# Tuning a minibinder against a Nannocystis XdhC family protein

A phenylalanine projects from a helix of the target, an XdhC family protein from Nannocystis, amid leucines, threonines and outlying charged residues. The binder facing it has 83 residues and three helices. All structures and outcomes described here are computed, and none has been measured.

Target sequence: MSRRLSLSTANLAIFTAVTAVLDGVDRRSAALATVIARTGSAPQVIGARLLLHDDGQLRGTVGGGAIEAQVLAACRAVLDDRLPRRIAAHLVRDLGMCCGGSMEVFIEHLEPPRAEAHA

Starting binder: MDEEEILRKIRRILEKAERRGSIDEEEFEELMEHLEALKEHYRRRYREGEGGELSDEEYLRRQIMVDEFMEELIEARRRLERQ

Folding the sequences together gives this model.
């Protein structure tokens, strides 16, 4: 009776990468962006994620275009100062997109464990 | 069980699932068990300091991230059951 649950491949890859950072197999730090709210006809699904590593490697998406550029800038700021960010964007007013609505994105810092917990 | 061991078990399941685009019911149950163990591990670190202290913010971020992924898994199961 092997029913199989279909999962978003993008989110699987994101969580796999997150576990690798958190257990120290991946020594890079990262900024993880998550869509946490939307209103109106915004095109993205709540829970969409983007992960930016400190070497510039990018995984996932939060919708592309101008909103993703804004999110990537916030991710770089998070990588720099390690402080979380929350951004809200009106898709037409703030970004010139043709779809009405707004999105809220939360960005947080992830880093591997320190190699010297004992020293 | 230490954090690295729990995360390795989780990642093993996720890597197989990523290749196939899906997980079966046994893998779902295993993954949920490991995710709960991970939350309990972080709770112990936060409250007791074993395995390195977690700040309030680190603890909260870890709990939220695991909870969000668990919610995705539960919703995927609900969608399958509705079919």
């Amino acid at each position: 009776m092997s029913r199989r649950l279909s999962l978003s491949t993008a989110n699987l890859a994101i969580f796999t990468a997150v576990t690798a950072v958190l257990d120290g197999v991946d020594r890079r730090s990262a900024a993880l962006a998550t869509v946490i709210a939307r209103t109106g006809s915004a095109p993205q699904v709540i829970g969409a994620r983007l992960l930016l590593h400190d070497d510039g490697q990018l995984r996932g998406t939060v919708g592309g275009g101008a909103i993703e550029a804004q999110v990537l800038a916030a991710c770089r700021a998070v990588l720099d100062d390690r402080l979380p960010r929350r951004i809200a964007a009106h898709l037409v007013r703030d970004l010139g997109m043709c779809c009405g609505g707004s999105m809220e994105v939360f960005i947080e810092h992830l880093e591997p464990p320190r190699a010297e917990a004992h020293a | 069980m230490d954090e690295e061991e729990i995360l390795r078990k989780i990642r093993r399941i996720l890597e197989k699932a990523e290749r196939r685009g899906s997980i079966d019911e046994e893998e779902f149950e295993e993954l949920m068990e490991h995710l709960e163990a991970l939350k309990e591990h972080y709770r112990r670190r936060y409250r007791e300091g074993e395995g390195g202290e977690l700040s309030d913010e680190e603890y909260l971020r870890r709990q939220i991230m695991v909870d969000e992924f668990m919610e995705e898994l539960i919703e995927a199961r609900r969608r399958l059951e509705r079919q």

Each trial changes the binder and is compared with the parent, the best design up to that point.

## Trial 1: Glu18Trp

Glu18, in binder helix 1, rests against target Ala13. Changing it to tryptophan is predicted to be neutral, so the parent stays. The ring lies on target Leu12 instead, apparently an even exchange.

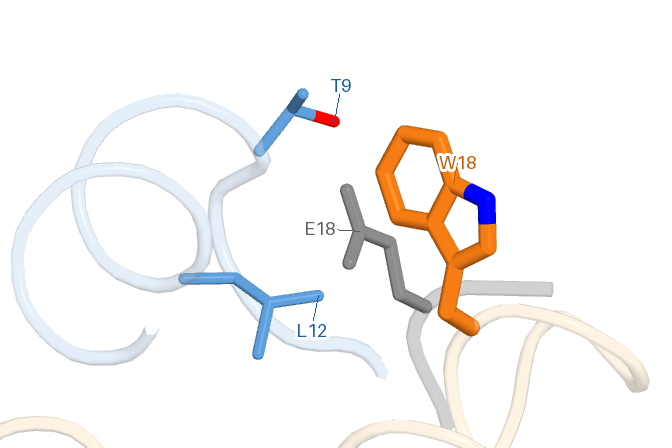
Glu18Trp near target Thr9 and Leu12, with the old side chain gray, the new one orange and target residues blue. Only one of the repeated predictions is pictured each time, with dashes for its possible hydrogen bonds; the text counts only contacts that most of the models share.

## Trial 2: Leu35Glu and Glu81Gln

Leu35 in helix 2 contacts target Phe15, while Glu81 in helix 3 grazes target Arg3. Predicted affinity falls, and the binder cannot be placed reliably. Burying a carboxylate against an aromatic ring is the likelier cost, although neither change is tested alone.

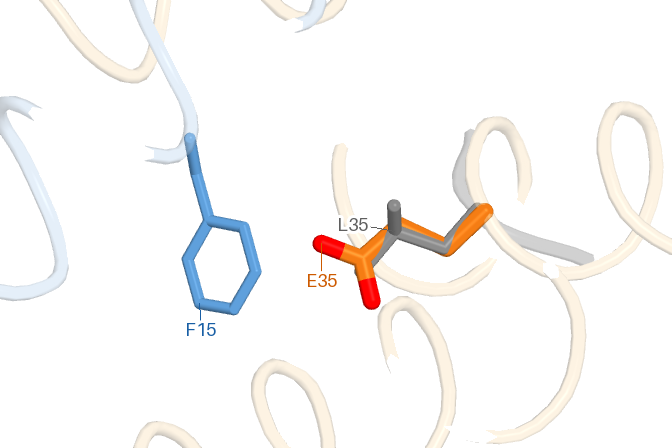
Leu35Glu beside target Phe15.

## Trial 3: Leu80Phe and Glu81Ile

Near the end of helix 3, Leu80 lies against target Arg3 and Leu5, and Glu81 just reaches Arg3. The pair is predicted to be neutral. Phe80 adds contact with target Arg4 and Ile81 has no lasting partner. Binder Asp24 loses its salt bridge to Arg4, possibly cancelling any gain.

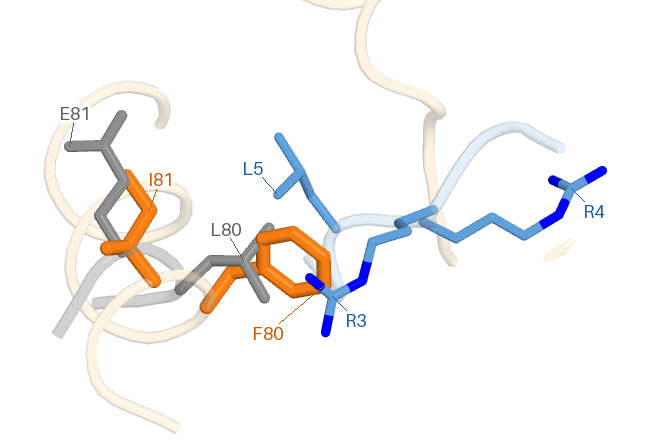
Leu80Phe and Glu81Ile with target Arg3, Arg4 and Leu5.

## Trial 4: Arg11Ile

Arg11 in helix 1 touches target Thr16 and forms a salt bridge with target Asp23. Isoleucine is predicted to destabilize the complex severely, and no dependable binding geometry emerges. This polar patch probably suits a side chain that can donate hydrogen bonds.

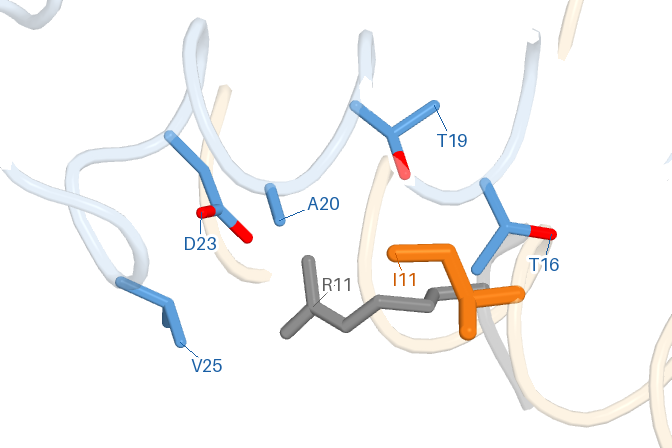
Arg11Ile overlaid on the parent's pose, with target Thr16, Thr19, Ala20, Asp23 and Val25.

## Trial 5: Glu72Tyr and Leu80Ile

In helix 3, Glu72 hydrogen-bonds to target Asn11 and pairs with target Arg49, while Leu80 covers target Arg3 and Leu5. Predicted affinity is essentially unchanged. Ile80 keeps the leucine's partners, but Tyr72 only brushes target Thr9 and Asn11. The glutamate's bonds may be dispensable, or offset by a new salt bridge between binder Glu25 and target Arg3.

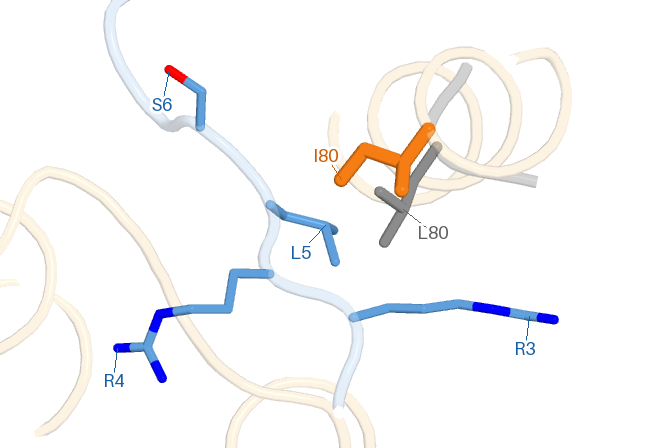
Leu80Ile with target Arg3, Arg4, Leu5 and Ser6.

## Trial 6: Phe28Gly and Met65Lys

Phe28 in helix 2 sits on target Leu5, and Met65 in helix 3 meets target Phe15, Val18 and Leu22. The variant comes out behind in the prediction, with its placement uncertain. Either change could be responsible: glycine removes a ring and tends to loosen helices, and lysine brings charge to a nonpolar patch.

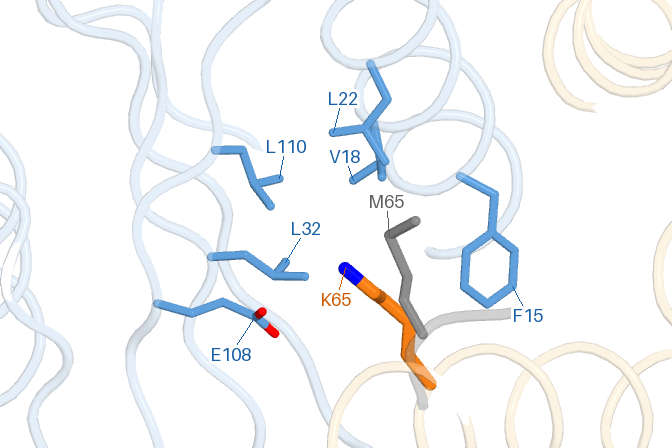
Met65Lys with target Phe15, Val18, Leu22, Leu32, Glu108 and Leu110.

## Trial 7: Leu7Tyr and Arg62Phe

Binder Leu7 in helix 1 contacts target Thr19, Leu22 and Asp23, and Arg62 in helix 3 also touches Leu22. The changes are predicted to be neutral together. Tyr7 retains the same partners and Phe62 hardly reaches Leu22, so the rings seem to add little.

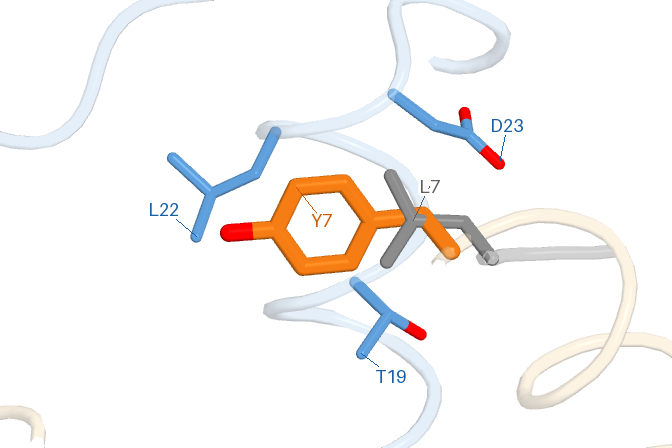
Leu7Tyr with target Thr19, Leu22 and Asp23.

## Trial 8: Ile23Ala and Glu36Tyr

Ile23, in a binder loop, touches target Leu7 and shares a backbone hydrogen bond with target Leu5. Glu36 in helix 2 has no persistent target contact. The variant comes out level in the prediction, leaving the starting design as parent. Tyr36 also lacks a partner, while Ala23 loses the side-chain contact but keeps the backbone bond, which may matter more.

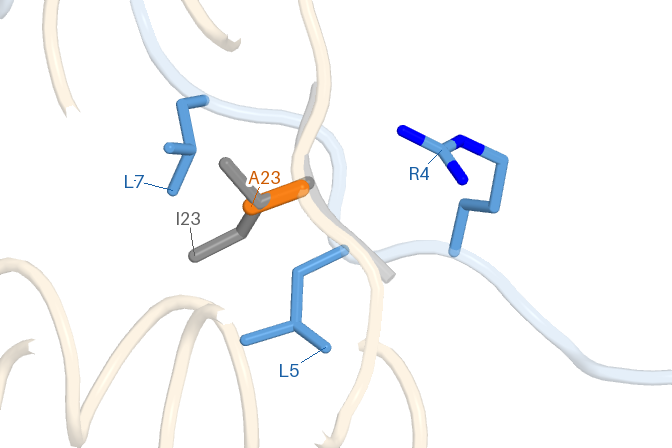
Ile23Ala with target Arg4, Leu5 and Leu7.

## Trial 9: Met65Leu and Glu68Asp

Met65 lies across target Phe15, Val18 and Leu22, and Glu68, a turn along helix 3, pairs with target Arg49. Predicted affinity rises sharply, and both changes are carried forward. Leu65 now contacts Phe15 and Arg49, Asp68 preserves the salt bridge, and helix 1 gains contacts with target Leu12, Asp23 and Pro113. Shorter, less flexible side chains may let the binder seat better, but their separate contributions are unknown.

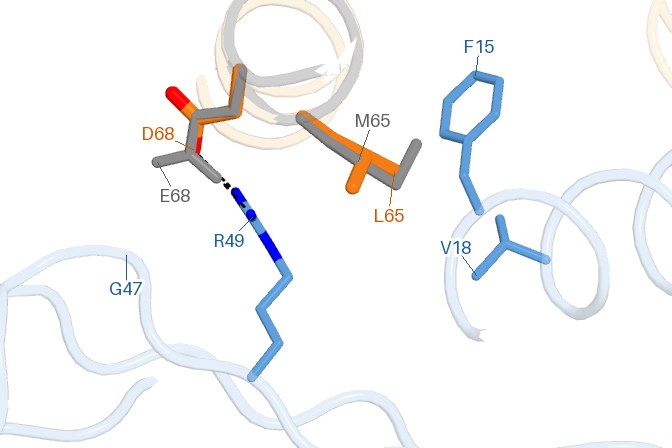
Met65Leu and Glu68Asp with target Phe15, Val18, Gly47 and Arg49.

## Trial 10: Arg11His

In the new parent, Arg11 reaches target Ala20 and Val25 and pairs with target Asp23. Histidine is predicted to be deleterious. It keeps the Ala20 contact and hydrogen-bonds to target Thr19, which in this parent apparently does not repay the lost salt bridge and packing.

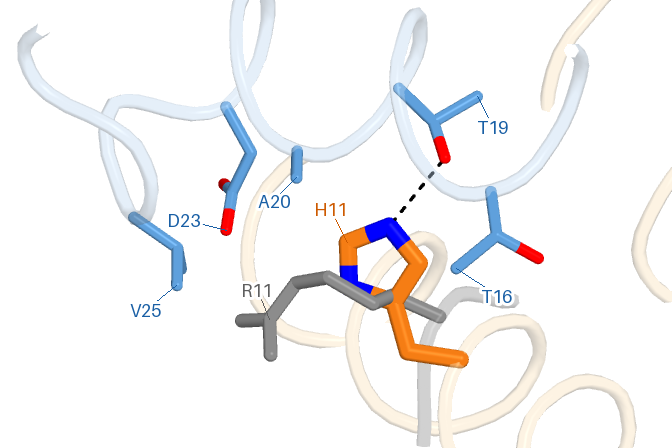
Arg11His with target Thr16, Thr19, Ala20, Asp23 and Val25.

## Trial 11: Leu7Arg and Asp68Tyr

Binder Leu7 rests on target Thr19, Leu22 and Asp23, and Asp68 pairs with target Arg49. Predicted affinity is much lower. Arg7 gains a salt bridge to Asp23 but leaves Leu22, while Tyr68 touches target Thr34 and Arg49 without a complementary charge. Binder Glu3 also approaches the like-charged Asp23. Any of these shifts could contribute.

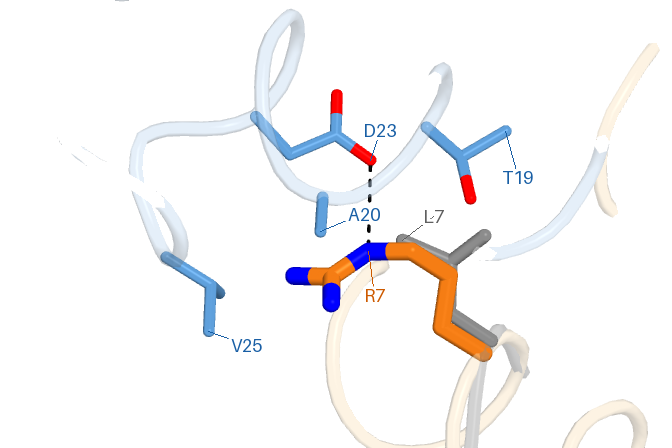
Leu7Arg with target Thr19, Ala20, Asp23 and Val25.

## Trial 12: Ala17Gly and Phe69Met

Ala17 in helix 1 skims target Leu7, and Phe69 in helix 3 contacts target Leu12 and Phe15. The pair is predicted to be neutral and is not kept. Gly17 stays marginal and Met69 retains Phe15, suggesting that another nonpolar group can serve here. Binder Glu27 also loses its salt bridge to target Arg4.

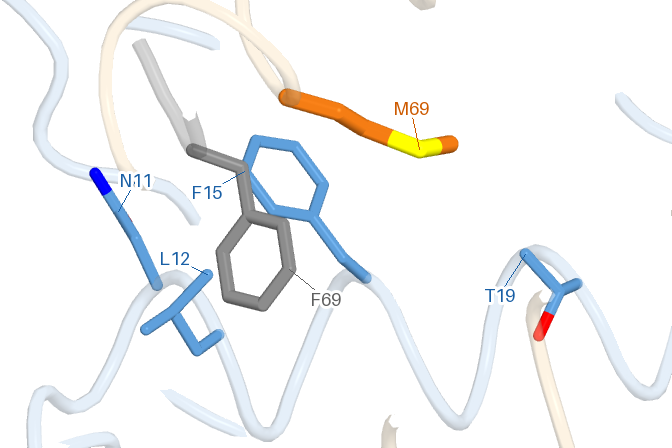
Phe69Met with target Asn11, Leu12, Phe15 and Thr19.

## Trial 13: Leu7Phe and Glu27Gln

Binder Leu7 contacts target Thr19, Leu22 and Asp23, while Glu27 in helix 2 pairs with target Arg4. The variant comes out far behind in the prediction. Phe7 keeps the same partners, Gln27 loses the salt bridge, and helix 1 sheds contacts elsewhere. Crowding by the ring is possible, but the cause is unresolved, since earlier variants tolerate both tyrosine here and the loss of that bridge.

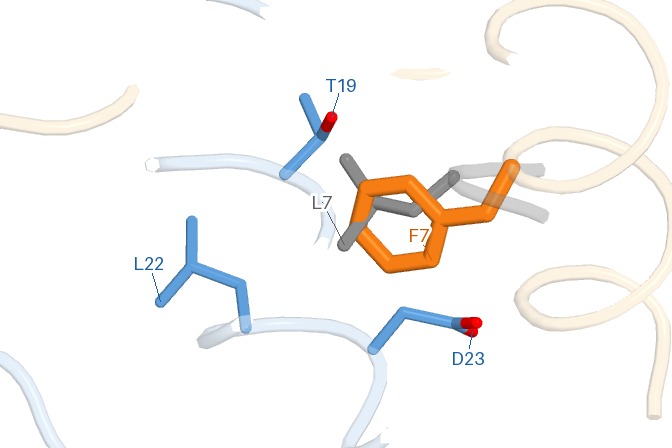
Leu7Phe with target Thr19, Leu22 and Asp23.

## Trial 14: Leu7Ala

The same binder leucine, facing target Thr19, Leu22 and Asp23, is now changed alone. Alanine is predicted to stabilize the complex and enters the parent. It keeps those partners, while binder Glu3 and Glu4 gain contact with Leu22 and Asp23, respectively, and binder Leu14 leaves target Leu12, Phe15 and Thr16. A small side chain plausibly lets the start of helix 1 settle closer.

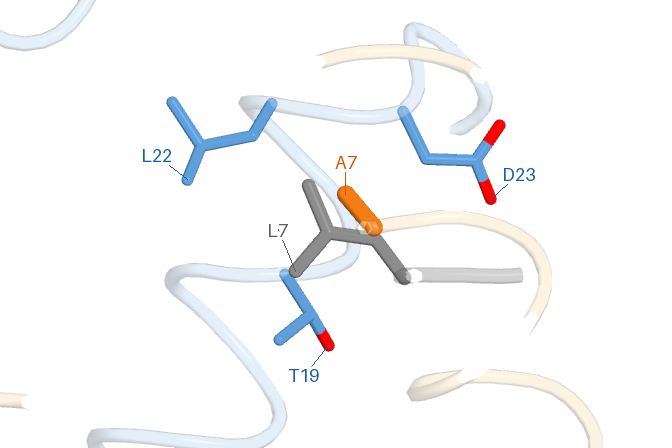
Leu7Ala with target Thr19, Leu22 and Asp23.

## Trial 15: Arg8Ser and Leu14Ala

In helix 1, Arg8 touches target Asp23 and Leu14 now touches target Leu7. Shortening both is predicted to be strongly deleterious. The binder shifts, leaving Ser8 without a stable partner, Ala14 on target Leu12 and binder Glu3 near the negative Asp23. The longer side chains may together hold the helix in register.

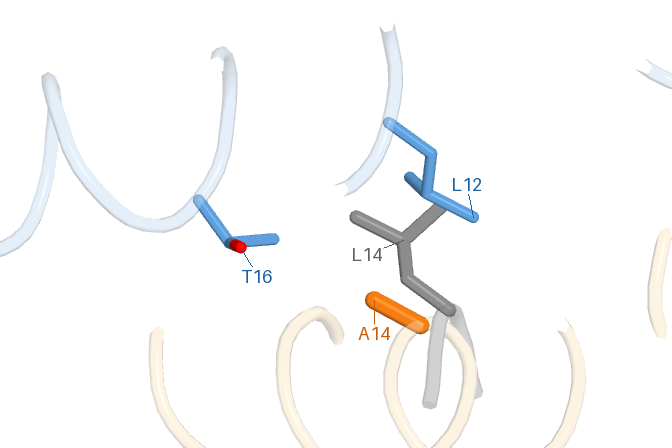
Leu14Ala with target Leu12 and Thr16.

## Trial 16: Arg11His

With Ala7 in the parent, Arg11 still contacts target Ala20 and Val25 and pairs with target Asp23. This time histidine leaves predicted affinity about the same, and the parent stays. His11 hydrogen-bonds to target Thr19 and the backbone of target Thr16, while binder Ile10 and Leu14 gain contact with target Phe15. These additions may supply the compensation missing in trial 10.

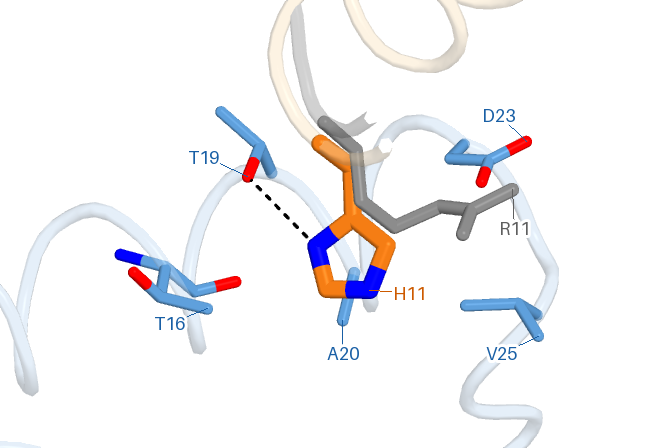
Arg11His among target Thr16, Thr19, Ala20, Asp23 and Val25.

## Trial 17: Leu35Tyr and Leu80Gln

Leu35 lies against target Phe15, and Leu80 against target Arg3 and Arg4. Predicted affinity falls with the two replacements. Tyr35 makes no sustained contact, and Gln80 only grazes target Leu5. Lost nonpolar packing at either site is a reasonable explanation.

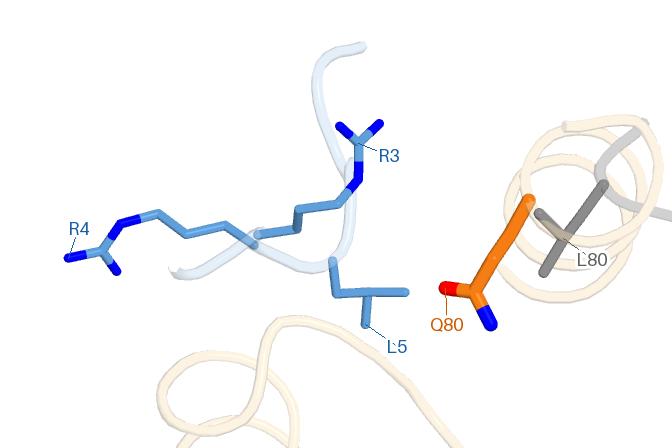
Leu80Gln with target Arg3, Arg4 and Leu5.

## Trial 18: Arg11His and Glu58Ala

Arg11 spans target Ala20, Asp23 and Val25, and Glu58 in helix 3 touches target Pro84. The combination is predicted to be beneficial and becomes the parent. His11 repeats its contacts from trial 16, and Ala58 sits on target Phe106 and Glu108. Because histidine alone is neutral in the same parent, the gain points to Glu58Ala, at least alongside His11. Removing bulk and negative charge near Glu108 probably eases the approach to this strand.

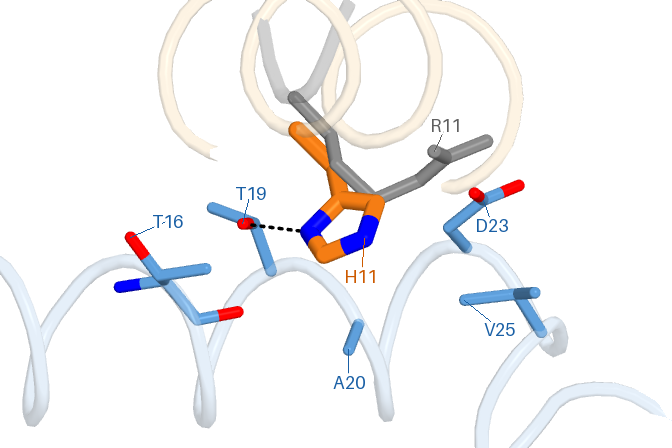
Arg11His beside target Thr16, Thr19, Ala20, Asp23 and Val25.

## Trial 19: Glu4Lys

Glu4, early in helix 1, touches target Asp23 and Pro113. Reversing its charge is predicted to be neutral and is not carried forward. Lys4 keeps the same neighbours without forming a salt bridge, suggesting that charge matters little here.

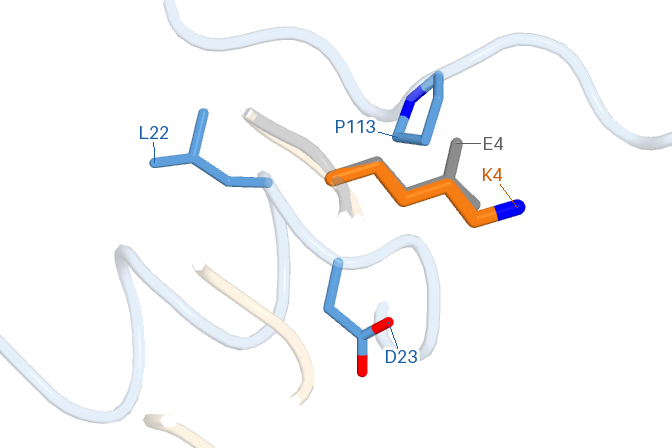
Glu4Lys with target Leu22, Asp23 and Pro113.

## The final design

The best design comes from trial 18 and carries Leu7Ala, Arg11His, Glu58Ala, Met65Leu and Glu68Asp. Its predicted affinity is far higher than that of the starting binder, and its interface is modelled with confidence.

Final binder: MDEEEIARKIHRILEKAERRGSIDEEEFEELMEHLEALKEHYRRRYREGEGGELSDEAYLRRQILVDDFMEELIEARRRLERQ

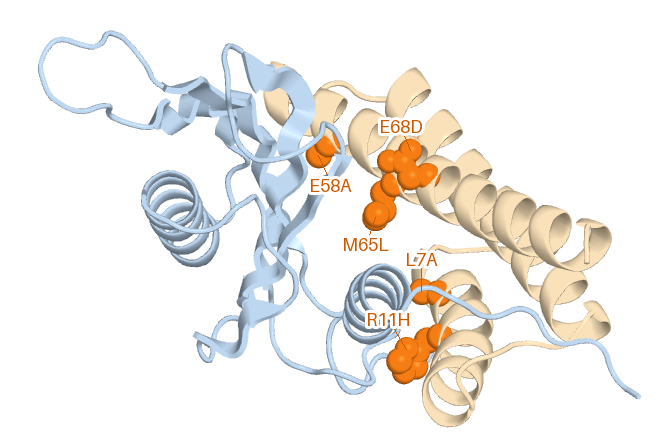
The final complex, with the target pale blue, the binder pale orange and side chains that differ from the start as orange spheres.

## What this target wants from a binder

The predictions favor a nonpolar cover over target Phe15, supplied by binder Ile10, Leu14, Leu35, Leu65, Val66 and Phe69. The largest predicted gain comes from leucine at 65 together with aspartate at 68, which pairs with target Arg49. Target Leu5 provides another anchor, through a backbone bond to binder position 23 and contacts with binder Phe28, Arg77 and Leu80.

Alanine is favored at binder position 7, facing target Leu22 and Asp23, and at 58, facing target Phe106 and Glu108. Position 11 appears to need a hydrogen-bond donor: arginine for target Asp23 or, with Ala7 present, histidine for target Thr16 and Thr19.

The clearest change to avoid is isoleucine at 11. Evidence from paired changes, which is less certain, also argues against charge at 35 or 65, tyrosine at 35 or 68, glycine at 28, arginine or phenylalanine at 7, glutamine at 27 or 80, and shortening 8 and 14 together.